Substitutions in a nanobody designed against a Paenibacillus HicB antitoxin

The starting design is a 117-residue nanobody (VHH) that sits against a helix and neighbouring loops of a Paenibacillus HicB family antitoxin, part of a type II toxin-antitoxin system. Every structure and binding outcome described here is computed rather than measured.

Target sequence: MQKDIEYYMSLNYTYRFQYVTNDPNYPQGYYFGSFEELDGCHTDAPTVEQLLTDLEEVKRDWLETKLEMGFPVPEPKR

Starting design: EVQLVESGGGLVQTGGSLRLSCTASGSDIKLMSMGWYRQVPGTQYELVAGIENDDTTHYEDSVKGRFTISRDNAKNTLYLQMNSLKPEDTGMYYCAGVIASTLSVSWGQGTQVTVSS

Here is the predicted structure of the unmutated complex.
Amino acid sequence: MQKDIEYYMSLNYTYRFQYVTNDPNYPQGYYFGSFEELDGCHTDAPTVEQLLTDLEEVKRDWLETKLEMGFPVPEPKR
Amino acid sequence: EVQLVESGGGLVQTGGSLRLSCTASGSDIKLMSMGWYRQVPGTQYELVAGIENDDTTHYEDSVKGRFTISRDNAKNTLYLQMNSLKPEDTGMYYCAGVIASTLSVSWGQGTQVTVSS
Repeated sequence: MQKDIEYYMSLNYTYRFQYVTNDPNYPQGYYFGSFEELDGCHTDAPTVEQLLTDLEEVKRDWLETKLEMGFPVPEPKR
Repeated sequence: EVQLVESGGGLVQTGGSLRLSCTASGSDIKLMSMGWYRQVPGTQYELVAGIENDDTTHYEDSVKGRFTISRDNAKNTLYLQMNSLKPEDTGMYYCAGVIASTLSVSWGQGTQVTVSS
């Protein structure tokens, strides 16, 4: 059975968050988020709530592109 | 706009070697995930070898040990070294890449590889 986009979207990828305060272009700070297993799949936002919403969108885009290009898609350890 | 131009295809006998080149313009290849794809008559495109922007490589099982993907960032060029060529390697080979930050995809025009028995 081929794994499709909805299969990967259902997996529990590991979030990483950090609050960034040392960027002179954003002195009030922002949140940066990524997925440990999905190299290069990241974004930033002014709030955690917005970050979580944006991360789901970039995760789908990242996964769809890798599937379309035929690259292996990593799965979370669990 | 990213443009990819392939070269290095040709006619070669079984057991021979070829090196394909793919020169990029419009983006640095170090920012891209790139691959070589082939289309055999009557089949869909398949990824033959890929290289991620962190230099992680991937190979189709049938080419492992015979093909090597590499890149030269200074020349902005992706390579596929094809050794121990077999008639089943015959096909049109395409270079393609995606910019990791924008997910923008580009394809080359292809270069023909023909392996005679």

Numbering is sequential along each chain and follows no antibody scheme. The binder's Ser33 (CDR1), Leu47 (framework), Glu52 and His58 (both CDR2) surround target Phe71, and His58 also meets target Pro72. Target Lys66 forms a hydrogen bond with Ser33 and a salt bridge with Glu52. Framework Tyr37 rests against target Met69 and hydrogen-bonds to its backbone. In CDR3, Val98 touches target Thr65, Leu103 covers target Asp61, Trp62 and Thr65, and Val105 meets target Met69. Asp54 of CDR2 lies near the similarly charged target Asp39.

Each mutant is made from the best design so far and compared with it. All substitutions are in the binder.

The first mutant changes Gly35 to Arg in CDR1, where the glycine only grazes target Phe71. Evaluated computationally, this hurts binding. The mutant cannot be placed reliably on the target, perhaps because a long, charged side chain fits poorly beside the aromatic ring.

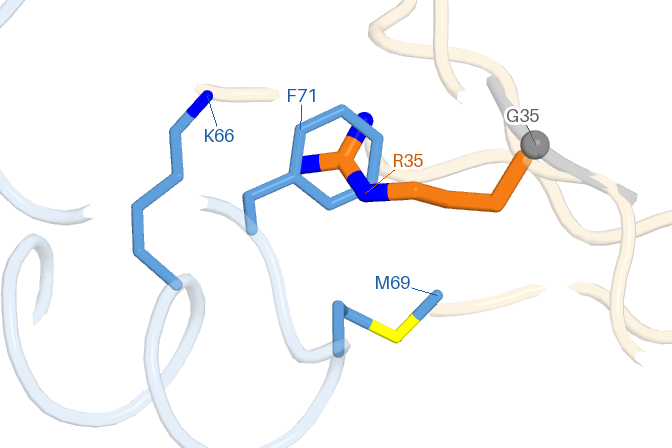
Gly35 to Arg, laid onto the earlier design's pose near target Lys66, Met69 and Phe71, with the old side chain gray, the new one orange and target residues blue. In every panel, a dashed line is a polar contact in that particular model; the text follows the consensus of the predictions, so the two can differ.

Gly50 to Tyr and Ile51 to Trp alter two CDR2 residues that lightly brush target Phe71. When both are put into the binder, predicted affinity falls. No dependable binding arrangement emerges. The large rings may crowd the interface or disturb CDR2, and either could be responsible.

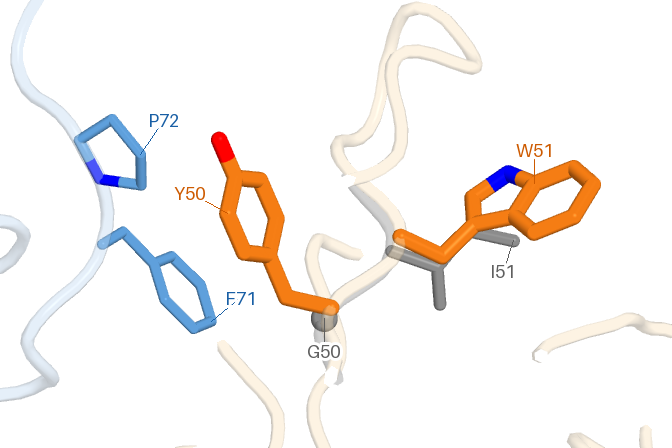
Gly50 to Tyr and Ile51 to Trp, with target Phe71 and Pro72.

Ala96 to Phe and Val105 to Phe both lie in CDR3 near target Met69, which the alanine skims and the valine lies against. Introduced together, they impair predicted binding. The modelled complex is uncertain, and there may be too little room for both rings.

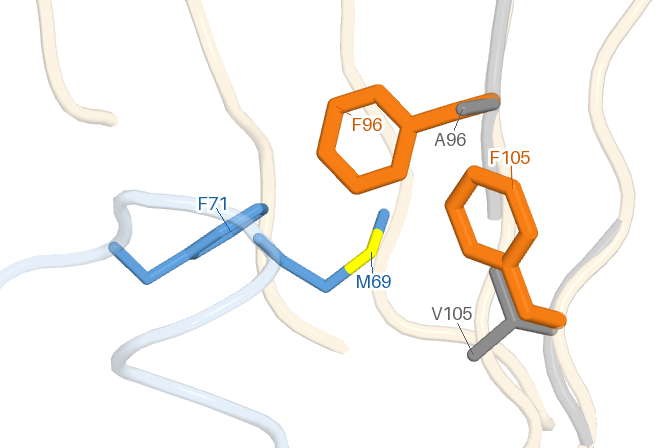
Ala96 to Phe and Val105 to Phe, laid onto the earlier design's pose near target Met69 and Phe71.

Ala100 to Met lengthens a CDR3 residue that has no consistent target contact. On evaluation, it helps predicted binding and is carried forward. Met100 lies against target Trp62 and Lys66, while the binder's Asn53 gains a hydrogen bond to target Asp39 and Ser33 loses its bond to target Lys66. The flexible, nonpolar methionine probably covers aromatic and aliphatic surface that alanine cannot reach.

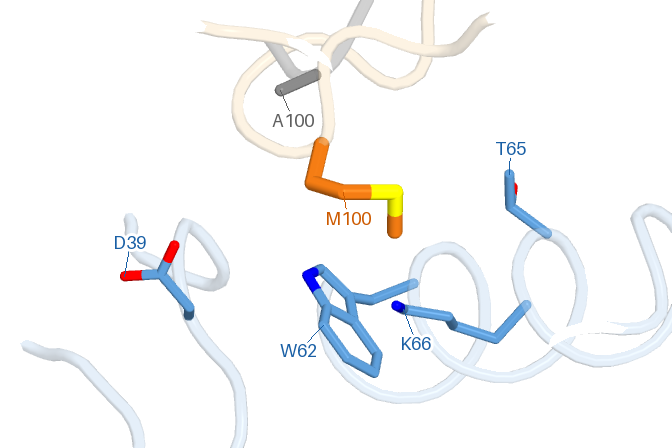
Ala100 to Met, with target Asp39, Trp62, Thr65 and Lys66.

Val105 to Ile adds one carbon to a side chain resting on target Met69. With isoleucine in the binder, predicted affinity holds about level, and valine is retained. Ile105 touches target Thr65 as well as Met69, but the extra contact seems to add little.

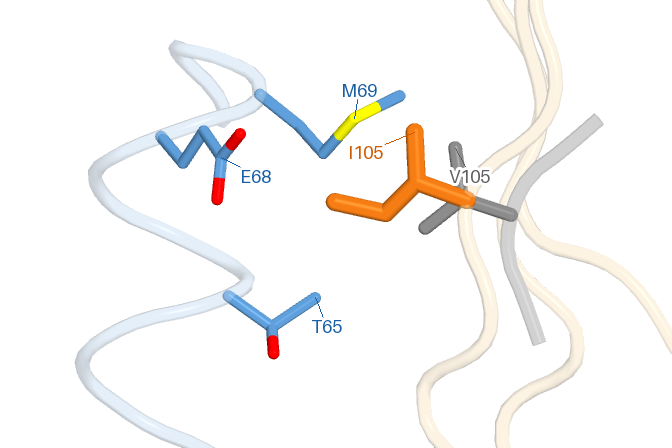
Val105 to Ile, with target Thr65, Glu68 and Met69.

Leu103 to Lys replaces the CDR3 residue covering target Asp61, Trp62 and Thr65. Once introduced, it impairs modelled binding, and no convincing placement is found. Although lysine could in principle pair with target Asp61, this patch appears to prefer leucine's branched, nonpolar shape.

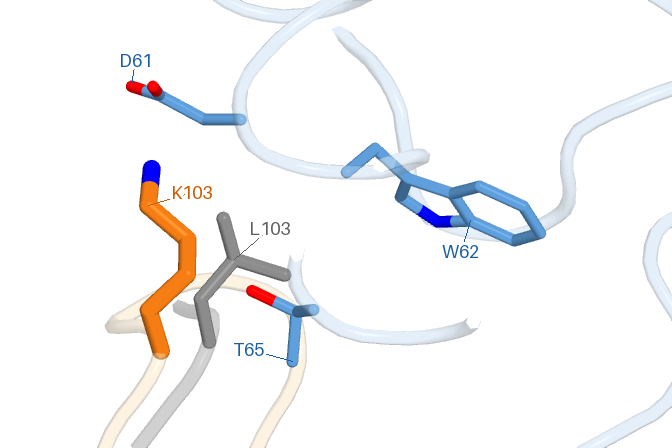
Leu103 to Lys, with target Asp61, Trp62 and Thr65.

The next mutant combines Glu52 to Phe with Leu103 to Tyr. The glutamate pairs with target Lys66 and touches Phe71, while the leucine lies on target Asp61, Trp62 and Thr65. Assessed together, the substitutions hurt predicted binding and leave the binder's position unresolved. Phenylalanine cannot keep the salt bridge and tyrosine may be too bulky against the helix, so either could explain the loss.

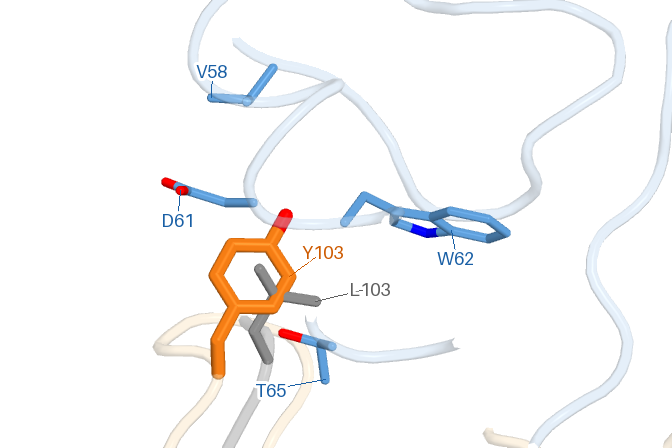
Leu103 to Tyr, with target Val58, Asp61, Trp62 and Thr65.

Ser33 to Arg and Asn53 to Pro replace a serine touching target Phe71 and a CDR2 asparagine hydrogen-bonded to target Asp39. When they are put into the binder, predicted affinity falls sharply, with no trustworthy model of the complex. Arginine may be repelled by nearby target Lys66, while proline cannot donate the hydrogen bond and may distort the loop.

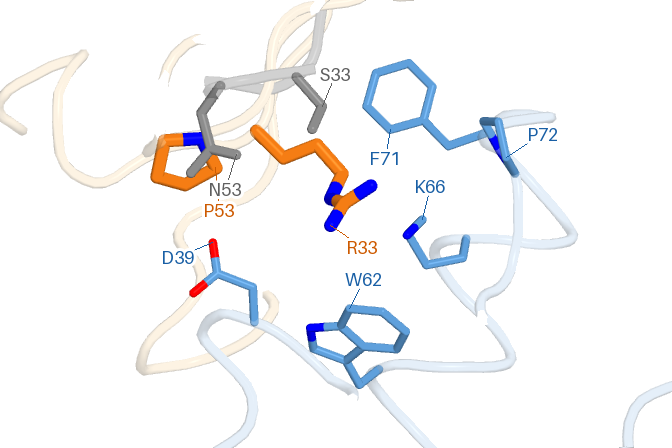
Ser33 to Arg and Asn53 to Pro, with target Asp39, Trp62, Lys66, Phe71 and Pro72.

Gly35 to Ser and Ala96 to Arg enlarge residues in marginal contact with target Phe71 and Met69, respectively. Introduced as a pair, they severely impair predicted binding. No clear binding geometry results, possibly because polar bulk is hard to accommodate beside these nonpolar target residues.

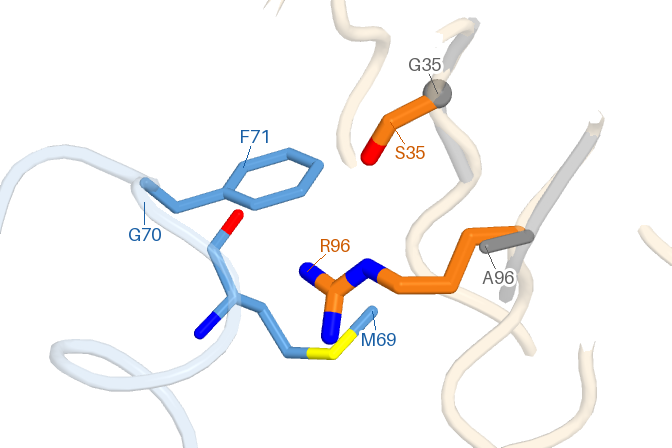
Gly35 to Ser and Ala96 to Arg, laid onto the earlier design's pose near target Met69, Gly70 and Phe71.

Gly35 to Asn with Ala96 to Arg changes the same small residues at the edge of target Phe71 and Met69. In the computed evaluation, this pair greatly hurts binding, and its placement is again unreliable. The shared arginine is a plausible cause, but it is never tried alone, and position 35 may also contribute.

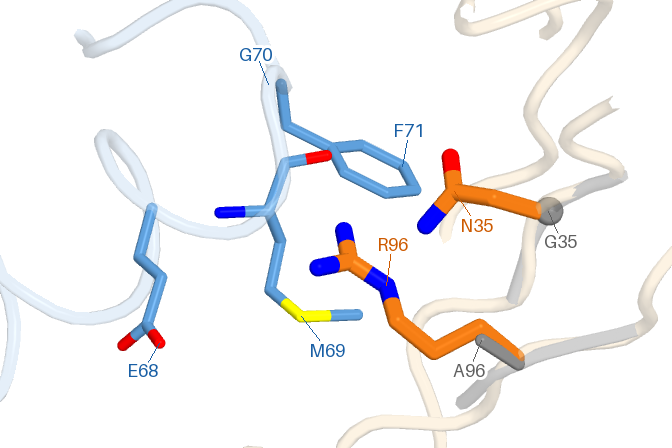
Gly35 to Asn and Ala96 to Arg, laid onto the earlier design's pose near target Glu68, Met69, Gly70 and Phe71.

Asp28 to Ile changes a CDR1 residue with no lasting target contact, and the accompanying Asn53 to Arg replaces the hydrogen-bond partner of target Asp39. With both in the binder, predicted affinity rises substantially, and they join Met100 in the best design so far. Arg53 forms a salt bridge with target Asp39, while Ile28 still makes no regular contact. In CDR3, Met100 now also reaches target Thr65, and Ser101 meets target Gly40. The new charge pair is the likelier explanation, although a contribution from Ile28 cannot be excluded.

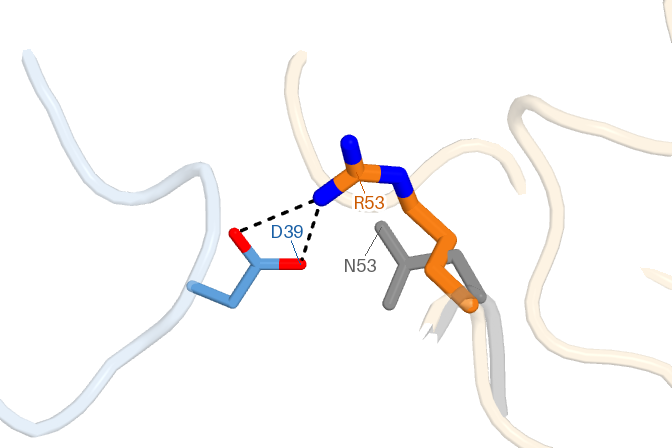
Asn53 to Arg, with target Asp39.

Glu52 to Trp and His58 to Phe alter two residues on target Phe71, the first also paired with target Lys66 and the second touching target Pro72. When introduced, they strongly impair predicted binding, and the complex cannot be modelled with confidence. As with Phe52, loss of the salt bridge is a reasonable suspect, though neither substitution is isolated.

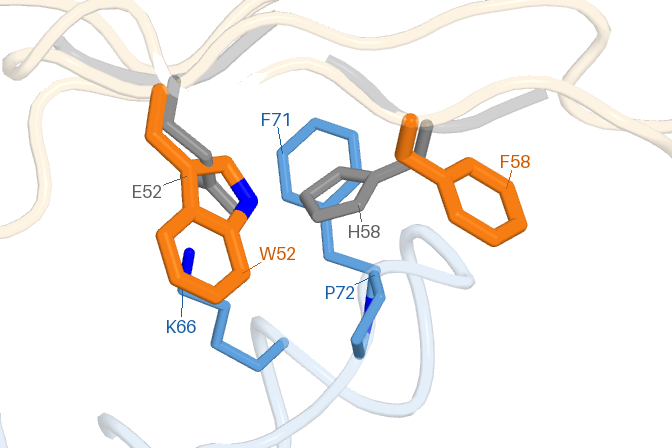
Glu52 to Trp and His58 to Phe, with target Lys66, Phe71 and Pro72.

Arg53 to Ser and Met100 to Glu replace the salt-bridge partner of target Asp39 and the side chain lying on target Trp62, Thr65 and Lys66. Evaluated together, they hurt predicted binding badly. No reliable interface is obtained, probably because serine gives up the charge pair, glutamate puts a charge against the tryptophan ring, or both.

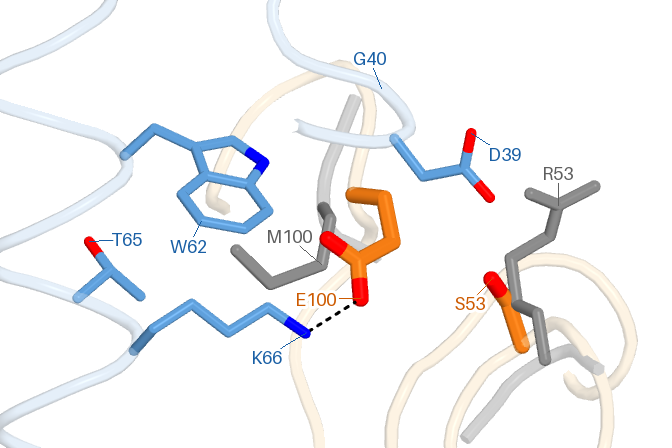
Arg53 to Ser and Met100 to Glu, with target Asp39, Gly40, Trp62, Thr65 and Lys66.

Met32 to Leu changes a CDR1 residue without a persistent target contact. When leucine is put into the binder, expected affinity falls. Leu32 meets target Asp39 and Trp62, Ser33 regains its hydrogen bond to target Lys66, and Val98 gains contact with target Thr65 and Met69. Met100, however, comes away from target Trp62, Thr65 and Lys66, and the gains apparently fail to make up for this.

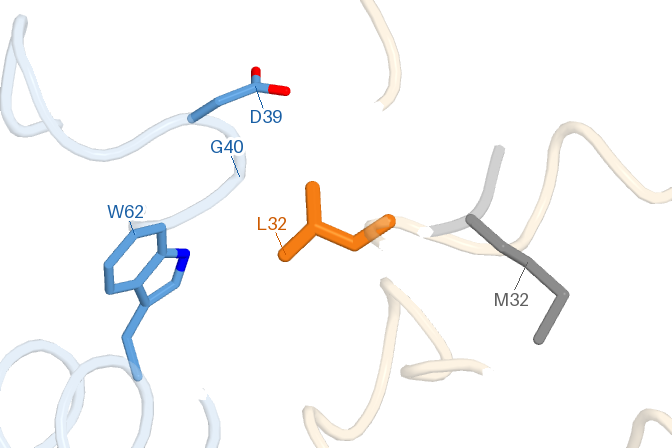
Met32 to Leu, with target Asp39, Gly40 and Trp62.

Val105 to Ile is tried again, now alongside Ile28 and Arg53, with the valine still on target Met69. Introduced here, it has no clear effect on predicted binding and is not kept. Isoleucine again adds contact with target Thr65, suggesting that a slightly larger aliphatic residue fits but brings no advantage.

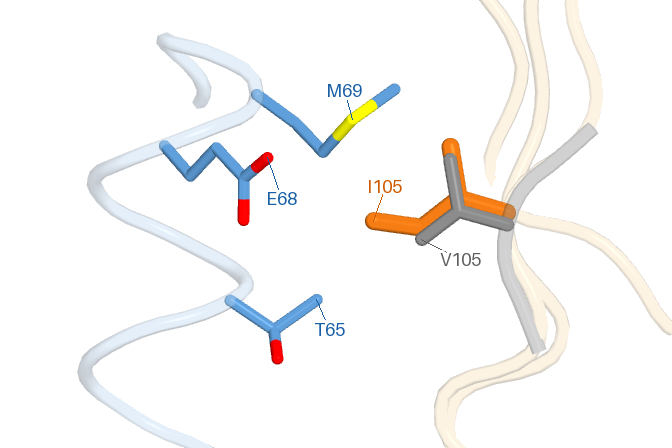
Val105 to Ile, with target Thr65, Glu68 and Met69.

Ser33 to Tyr and Arg53 to Lys change the serine beside target Phe71 and the arginine paired with target Asp39. On evaluation, the pair neither clearly helps nor hurts predicted binding, and it is not retained. Tyr33 lies against target Lys66, Met69 and Phe71 and hydrogen-bonds to the Lys66 backbone. The binder's Met32, Val98 and Trp107 gain contact with target Trp62, Thr65 and Met69, respectively. However, Lys53 scarcely reaches target Asp39 and Met100 loses its contacts with the helix, so gains and losses may cancel.

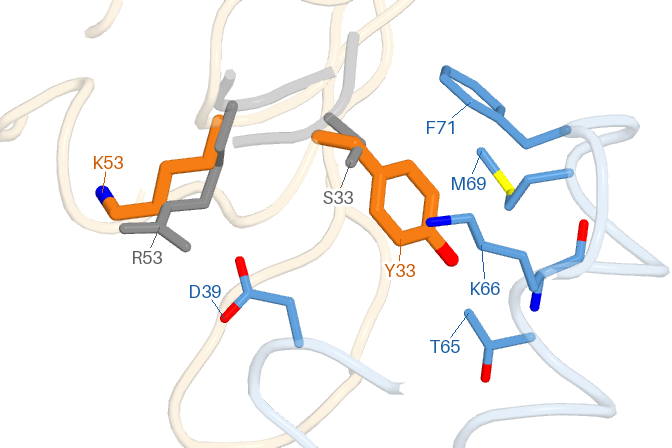
Ser33 to Tyr and Arg53 to Lys, with target Asp39, Thr65, Lys66, Met69 and Phe71.

Ser33 to Asp and Ser104 to Glu replace the serine on target Phe71 and a CDR3 serine with no stable target contact. Introduced together, they improve predicted binding and are kept. Asp33 stays on target Phe71 and forms a salt bridge with target Lys66, while Glu104 makes no sustained contact. A second acidic partner for the lysine is the probable reason, although the two substitutions are not tested separately.

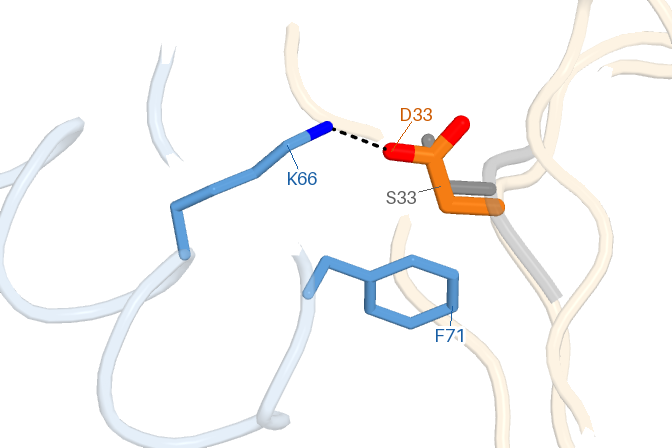
Ser33 to Asp, with target Lys66 and Phe71.

The best design overall carries Asp28 to Ile, Ser33 to Asp, Asn53 to Arg, Ala100 to Met and Ser104 to Glu. It is predicted to bind far better than the starting design, and its interface is modelled with moderate confidence.

Final design: EVQLVESGGGLVQTGGSLRLSCTASGSIIKLMDMGWYRQVPGTQYELVAGIERDDTTHYEDSVKGRFTISRDNAKNTLYLQMNSLKPEDTGMYYCAGVIMSTLEVSWGQGTQVTVSS

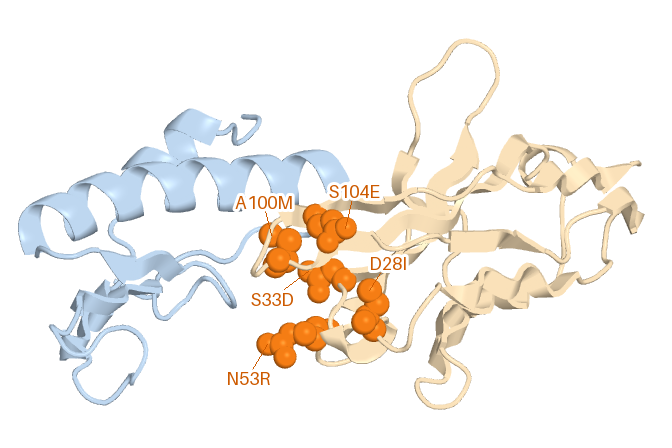
The whole final complex, with the target pale blue, the binder pale orange and side chains that differ from the start as orange spheres.

Against this target, the predictions favor matched charges alongside closely fitted nonpolar contacts. Acidic side chains at binder positions 33 and 52 pair with target Lys66, and arginine at 53 pairs with target Asp39. Aliphatic CDR3 residues cover the target helix, with methionine at 100 on Trp62, Thr65 and Lys66, leucine at 103 on Asp61, Trp62 and Thr65, and valine or isoleucine at 105 on Met69. The binder's Tyr37 on target Met69, His58 on target Phe71 and Pro72, and Ser101 on target Gly40 complete the interface. Among the retained substitutions, only Met100 is shown to help on its own, and the roles of Ile28 and Glu104 remain unknown.

The predictions disfavor arginine at binder position 35, lysine at 103 and leucine at 32. With less certainty, because the substitutions come in pairs, they also favor keeping positions 35, 50 and 96 small and avoiding aromatic residues at 51, 52, 103 and 105, arginine at 33, proline or serine at 53, and glutamate at 100. Added contacts bring no predicted gain in the mutants where Met100 leaves the helix.